# Mutating a minibinder against a tetratricopeptide repeat protein

The target was a tetratricopeptide repeat protein from Oscillatoriophycideae.

Target sequence: MAACNNAETLAPNDLNIKDSRGLVRALTGDNKGAIEDFQAFIQGTNNREAEERRQSWINDLENNQNPFTSEELDKLKKESESN

Starting binder sequence: SLTPEEREELSKLASAILEKMAGQPPESGSKITLAAIKMIRASQIKTPKELIEFFKKEYEKLESS

The two are predicted to dock like this:
Amino acid sequence: MAACNNAETLAPNDLNIKDSRGLVRALTGDNKGAIEDFQAFIQGTNNREAEERRQSWINDLENNQNPFTSEELDKLKKESESN
Amino acid sequence: SLTPEEREELSKLASAILEKMAGQPPESGSKITLAAIKMIRASQIKTPKELIEFFKKEYEKLESS
């Protein structure tokens, strides 16, 4: 199965796809892949707050720390539910 | 505590979920993020076996809609 790896080709430049794949990669222990996806999100976004948050996640993952606390997920959920 | 086999299966299931959602109408972008959050929250409270079953059920919901 290679379809997840092709999410970018299914919805090119969809920052939500980069974000979501990065989250899943971190979930399944692929921290390097997650970092790549969050870096791509950063390059494609004009939102400085979103950029800073993904950079903070990258820093945590590089230090083998879990950035996705219940509080952090709550913040992300609120932003995703029609800001 | 995930075995390599469990990790691979979860990765395949999560990827399948995201692919199915990415092929849907444009408003699906935020729904994809919400689904990813749901998957992460489940991973923090469920055993590996329960998590795999949860992902299978979530994927089945997408196929039936």
């Amino acid at each position: 199965m290679a379809a997840c790896n092709n999410a970018e080709t299914l919805a090119p430049n969809d920052l939500n796809i980069k974000d979501s794949r990065g989250l899943v990669r971190a979930l399944t222990g692929d921290n390097k892949g997650a970092i790549e996806d969050f870096q791509a999100f950063i390059q494609g976004t004009n939102n400085r707050e979103a950029e800073e948050r993904r950079q903070s996640w990258i820093n945590d993952l590089e230090n083998n720390q879990n950035p996705f606390t219940s509080e952090e997920l709550d913040k992300l959920k609120k932003e995703s539910e029609s800001n | 505590s995930l075995t390599p086999e469990e990790r691979e299966e979860l990765s395949k299931l999560a990827s399948a979920i995201l692919e199915k959602m990415a092929g849907q109408p444009p408003e699906s972008g935020s729904k994809i993020t919400l689904a990813a959050i749901k998957m992460i929250r489940a991973s923090q409270i469920k055993t590996p076996k329960e998590l795999i079953e949860f992902f299978k059920k979530e994927y089945e919901k997408l196929e039936s809609s």

All structures and outcomes described here were predicted computationally, and none was verified by experiment.

1. The first trial introduced Ala22→Phe, Ile40→Phe and Ser43→Trp into the starting binder, and predicted affinity decreased sharply. Ile40, on the binder's second helix, had rested against target Leu23, Leu27 and Leu73, with Ser43 also on Leu27, while Ala22 only grazed target Ile17. The variant could not be placed reliably on the target. Large rings may have crowded the leucine patch, although no single mutation could be blamed.

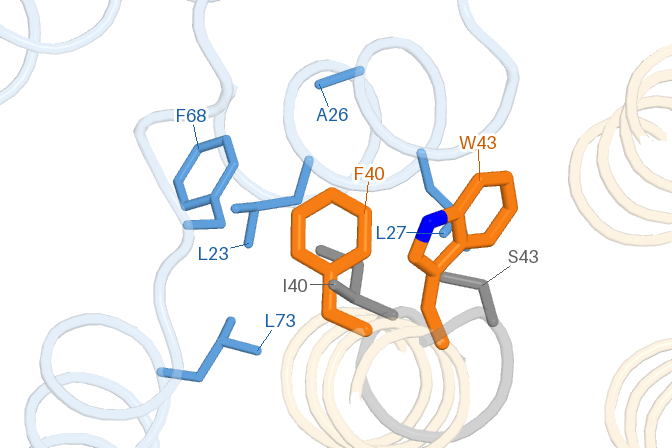
Ile40→Phe and Ser43→Trp near target Leu23, Leu27 and Leu73, with old side chains in gray, new ones in orange and target residues in blue. In every panel, a dashed line is a polar contact in that particular model; the description keeps to bonds found in a majority of the models.

2. Arg41→Phe, Ser43→Val and Gln44→Phe, again made in the starting design, were strongly disfavored by the calculation. Arg41 had touched target Leu73 and formed a salt bridge with target Asp74, and Gln44 had hydrogen-bonded to the backbone of target Phe68. No dependable binding mode emerged. The nonpolar replacements could supply neither polar interaction, which may have contributed.

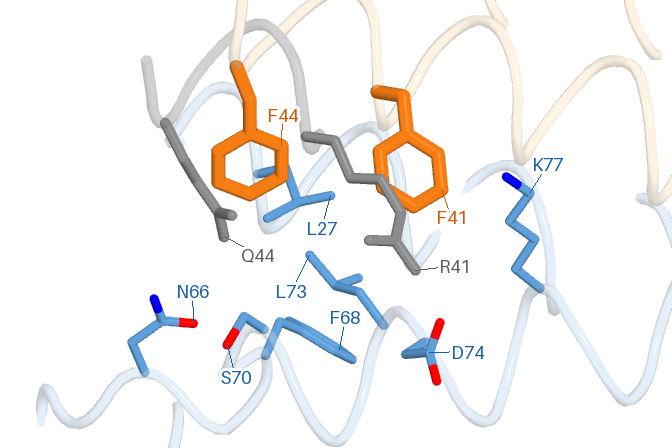
Arg41→Phe and Gln44→Phe beside target Phe68, Leu73 and Asp74.

3. With Ala22→Leu, Ala36→Leu and Phe55→Ala, the modelled interaction became much weaker than that of the starting design. Ala36 had lain against target Ser20 and Leu23, and Phe55 had reached from the third helix to target Leu27. The new contacts were uncertain, but the set plausibly added bulk where space was tight while stripping cover from a hydrophobic residue.

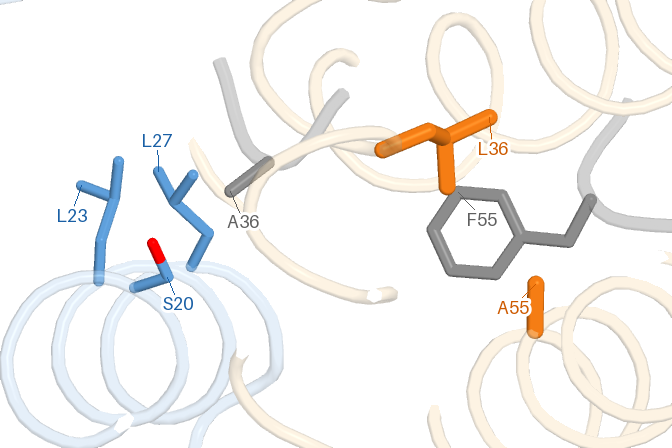
Ala36→Leu and Phe55→Ala with target Ser20, Leu23 and Leu27.

4. Ser43→Gln alone was predicted to be highly damaging, so the starting design was kept. The small serine had sat directly against target Leu27, and with glutamine the binder had no well-defined position. A longer polar side chain probably fitted poorly there. A shortage of room would also be consistent with the earlier sets containing bulky tryptophan or branched valine at this position.

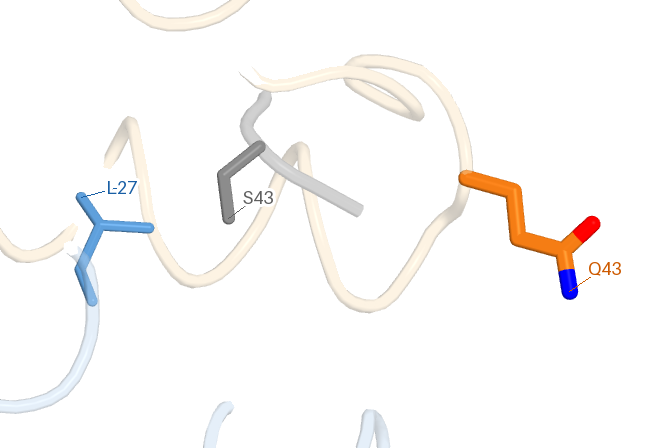
Ser43→Gln beside target Leu27, with the variant superimposed on the earlier design's pose.

5. Ile40→Val, Arg41→Glu and Ser64→Ala were made together, and predicted affinity increased. Valine, one carbon smaller, kept the contacts with target Leu23, Leu27 and Leu73. Position 41 exchanged its salt bridge to target Asp74 for one to target Lys77, although the glutamate remained near the negative charge of Asp74. Position 64 made no consistent contact before or after. Elsewhere, binder Thr33 left target Ser80, but it and the Gly29 backbone gained hydrogen bonds to target Asn16, and the Ile32 backbone gained one to target Ser20. The helix may have settled more favorably, though the credit could not be divided. All three mutations were carried forward.

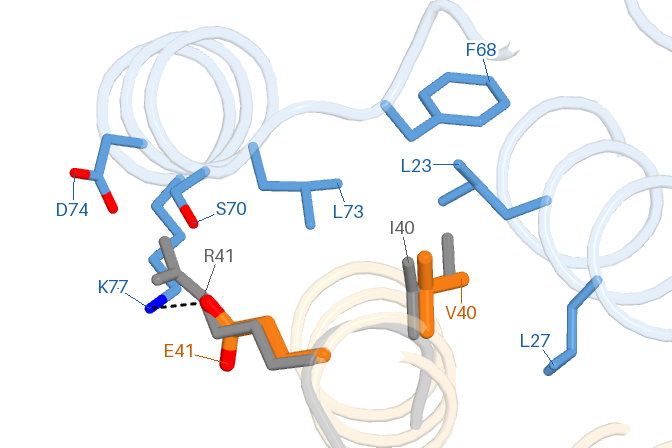
Ile40→Val and Arg41→Glu among target Leu23, Leu27, Leu73, Asp74 and Lys77.

6. Gly29→Gln was far inferior by the score to the best design so far. Gly29, near the beginning of the second helix, had hydrogen-bonded through its backbone to target Asn16, whereas the variant gave no trustworthy complex. Glycine permits close approach and unusual backbone angles, and either property may have mattered here.

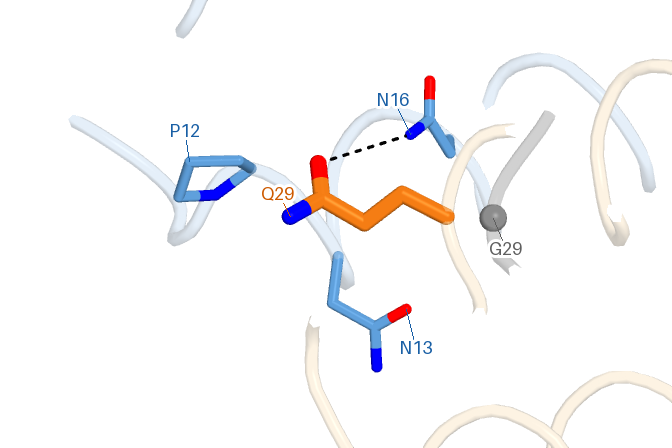
Gly29→Gln near target Pro12, Asn13 and Asn16.

7. The combination of Ser11→Val, Val40→Tyr and Glu41→Asp greatly weakened the modelled interaction. Ser11 had touched target Thr28, Val40 had occupied the leucine patch, and Glu41 had paired with target Lys77. The variant's placement was unresolved. Tyrosine may have been too large for the patch, as suspected for phenylalanine, and the shorter aspartate may have reached the lysine less easily.

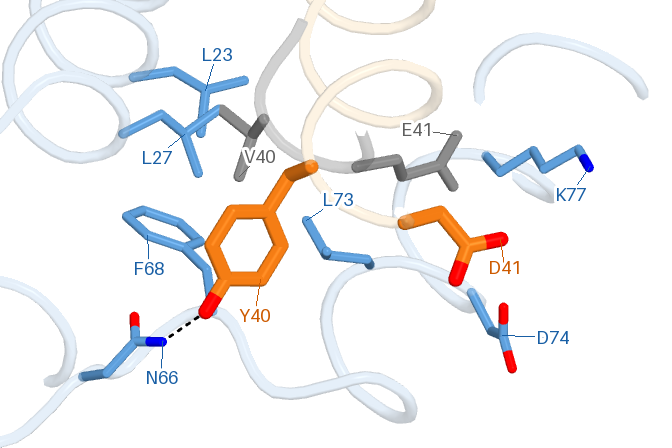
Val40→Tyr and Glu41→Asp with target Leu23, Leu27, Leu73, Asp74 and Lys77.

8. When Arg7→His, Glu41→Asp and Gln44→Phe were combined, predicted affinity fell steeply. Arg7 and Gln44 had formed hydrogen bonds to the target backbone at Thr28 and Phe68, respectively. Histidine has less reach than arginine, and phenylalanine lacks glutamine's amide, so both links may have been lost. No reliable complex was available to confirm this.

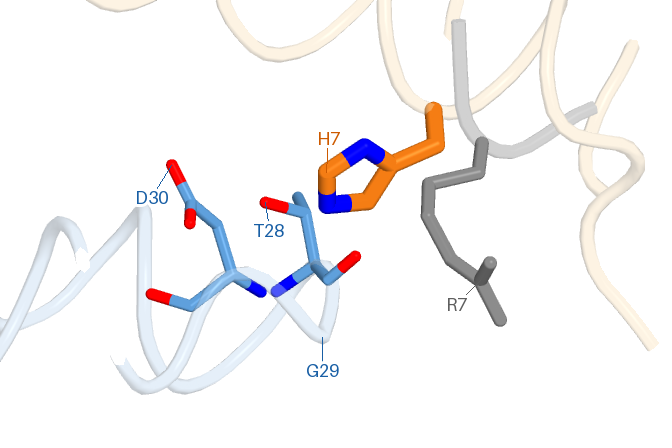
Arg7→His beside target Thr28, Gly29 and Asp30.

9. Arg7→Gly and Ile37→Phe were heavily disfavored by the calculation. Ile37, in the middle of the second helix, had nestled among target Leu73, Leu76 and Lys77, and Arg7 had bonded to the backbone of target Thr28. The new arrangement was uncertain. A rigid ring may have fitted the isoleucine's site poorly, while glycine removed the arginine side chain and could have loosened the first helix.

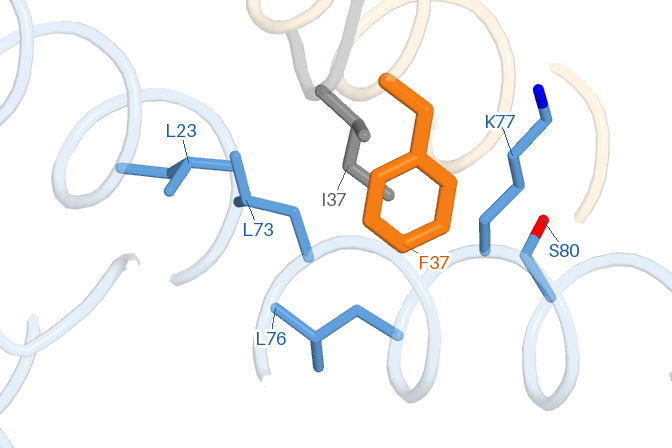
Ile37→Phe among target Leu23, Leu73, Leu76 and Lys77.

10. A variant carrying Arg7→Lys, Leu18→Asp and Glu41→Asp proved greatly inferior by the score. Leu18, on the first helix, had packed against target Ser20 and Val24, and the variant found no convincing position. Burying a carboxylate there would probably be costly. The other mutations preserved charge but shortened side chains that had reached target Thr28 and Lys77. Since Glu41→Asp had appeared only in combinations, its own effect remained unknown.

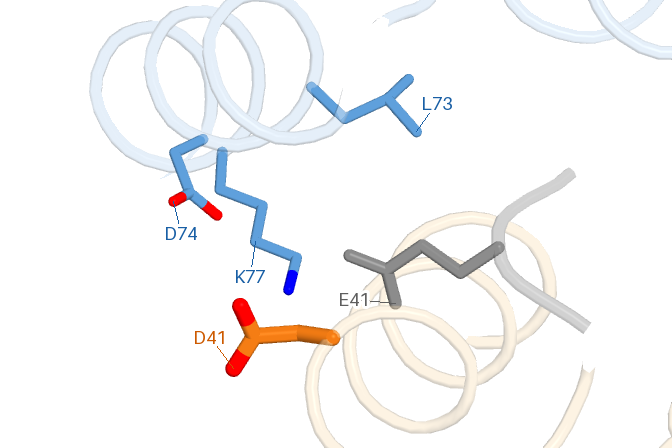
Glu41→Asp near target Leu73, Asp74 and Lys77, with the variant overlaid on the earlier design's pose.

11. Ala22→Ser, Ile37→Glu and Ser43→His were predicted to be severely damaging. Ala22 had no persistent contact in the best design so far, so suspicion fell on the other two mutations. Glutamate would bring charge against target Leu73 and Leu76, and histidine would add bulk beside target Leu27. Both explanations were inferences, because the variant's contacts could not be established.

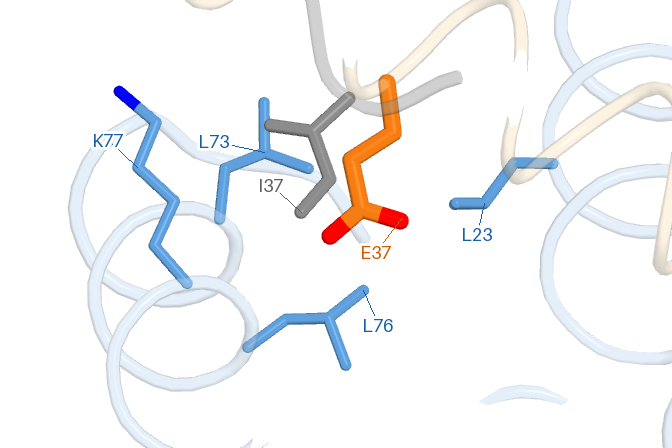
Ile37→Glu with target Leu73, Leu76 and Lys77, the variant being placed in the earlier design's pose.

12. With Ser15→Ile, the modelled interaction became stronger. The serine, on the first helix, had made no lasting contact, whereas isoleucine packed against target Arg21. Arginine carries its charge at the end of a hydrocarbon stem, so it can offer a surface to a nonpolar neighbor. The added packing probably explained the gain, and the mutation was retained.

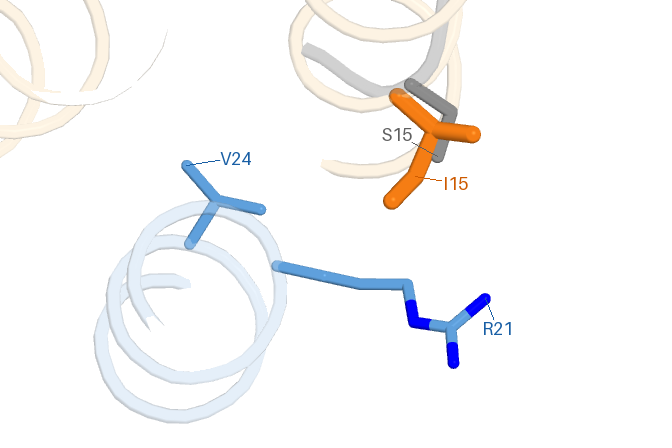
Ser15→Ile beside target Arg21 and Val24.

13. Ile37→Trp caused a large decrease in predicted affinity relative to the best design so far. Isoleucine had fitted against target Leu73, Leu76 and Lys77, but tryptophan left the binding mode undefined. This single mutation showed that position 37 was sensitive in itself. Together with the phenylalanine and glutamate sets, it suggested a need for both moderate size and nonpolar character.

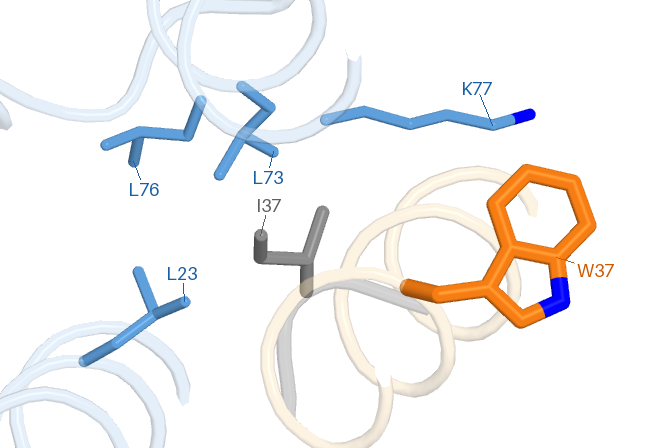
Ile37→Trp among target Leu23, Leu73, Leu76 and Lys77.

14. Leu18→Met was paired with Ala36→Trp, and the calculation strongly disfavored the result. Both original residues had touched target Ser20, with Leu18 also on target Val24 and Ala36 on target Leu23. No credible complex was obtained. Methionine is a fairly conservative replacement, so crowding by tryptophan seemed the likelier cause, in keeping with the earlier set containing leucine at position 36.

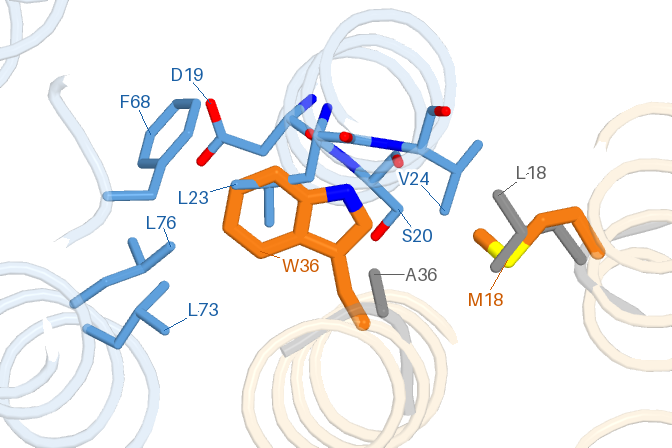
Ala36→Trp and Leu18→Met near target Ser20, Leu23 and Val24, with the variant superimposed on the earlier design's pose.

15. Glu27→Ile and Thr33→Lys were predicted to be advantageous. Binder position 27, in a loop, had lacked a stable contact and now formed a backbone hydrogen bond to target Asn13. Thr33 had hydrogen-bonded to target Asn16 and touched target Leu76. Lysine instead lay along target Asn16 and Asp19 and formed salt bridges with target Asp19 and Glu79, while keeping a backbone hydrogen bond to target Ser20. Binder Glu41 also gained contact with target Leu73. These gains apparently outweighed the lysine's proximity to positively charged target Arg54 and the loss of the links from binder Gly29, Ile32 and Met39 to target Asn16, Ser20 and Val24, respectively. Neither mutation was tested alone, and both were carried forward.

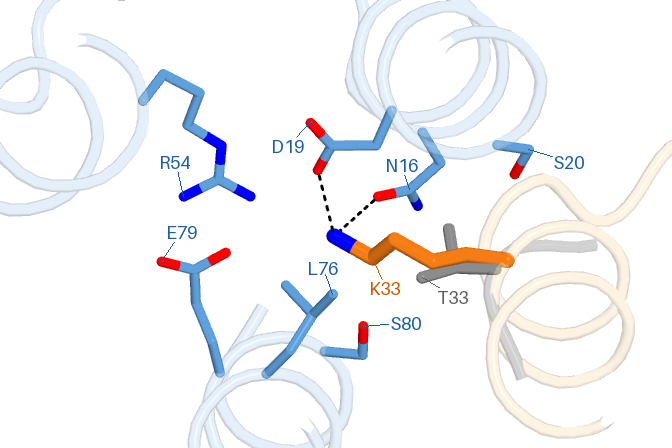
Thr33→Lys among target Asn16, Asp19, Ser20, Arg54, Leu76 and Glu79.

16. Gly29→Asn, Ile32→Leu and Glu41→Ile made the modelled interaction much weaker and were not kept. Asn29 touched and hydrogen-bonded to target Asn16, replacing glycine's backbone bond to target Asn13. Leu32 preserved the contact with target Ile17, and Ile41 stayed on target Leu73 but could not form the salt bridge to target Lys77. Binder Ile27 also lost its bond to target Asn13, and Lys33 lost its packing on target Asn16 and its backbone bond to target Ser20. Binder Leu34 gained contact with target Ser80. The missing salt bridge and the disturbance near the loop could both have contributed.

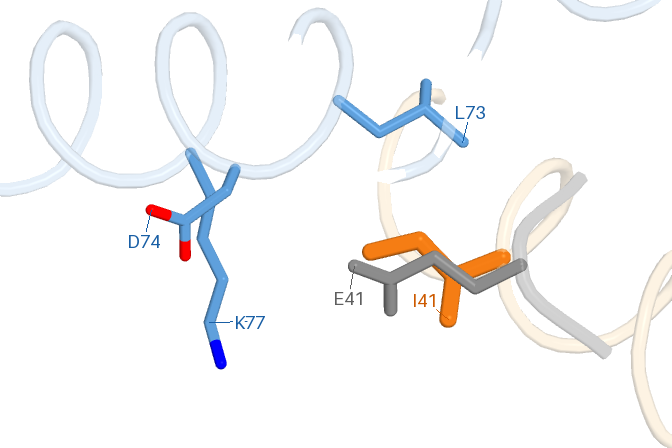
Glu41→Ile beside target Leu73, Asp74 and Lys77.

The best design overall came from trial 15 and was far superior by the score to the starting binder. It carried Ser15→Ile, Glu27→Ile, Thr33→Lys, Ile40→Val, Arg41→Glu and Ser64→Ala, and its interface was predicted with confidence.

Final binder sequence: SLTPEEREELSKLAIAILEKMAGQPPISGSKIKLAAIKMVEASQIKTPKELIEFFKKEYEKLEAS

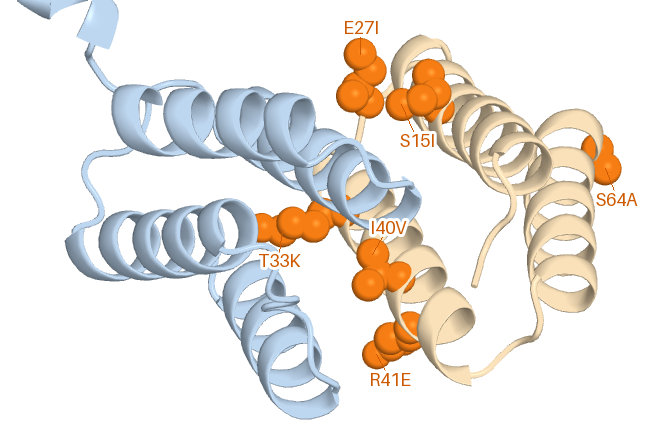
The final complex, with the target in pale blue, the binder in pale orange and the side chains that differ from the start as orange spheres.

The predictions favored a binder whose second helix laid compact nonpolar side chains, Ala36, Ile37 and Val40, on the surface formed by target Leu23, Leu27, Leu73 and Leu76. The small Ser43 and the third helix's Phe55 completed the cover of target Leu27. On the first helix, Arg7 and Ser11 met target Thr28, Ala14 and Leu18 covered target Val24, and a nonpolar Ile15 extended the packing to target Arg21, the only gain traced to a single mutation.

Around this core, the favored designs offered complementary charges, with Lys33 facing target Asp19 and Glu79, and Glu41 facing target Lys77. Hydrogen bonds secured both ends of the second helix, from the backbone of Ile27 and Gly29 to target Asn13 and from Gln44 to the backbone of target Phe68.

The clearest substitutions to avoid were glutamine at binder positions 29 and 43 and tryptophan at 37. With less certainty, because the mutations came in groups, the predictions also argued against bulk at 36, aromatic rings at 40, acidic residues at 18 or 37, and removal of the polar interactions at 41 and 44.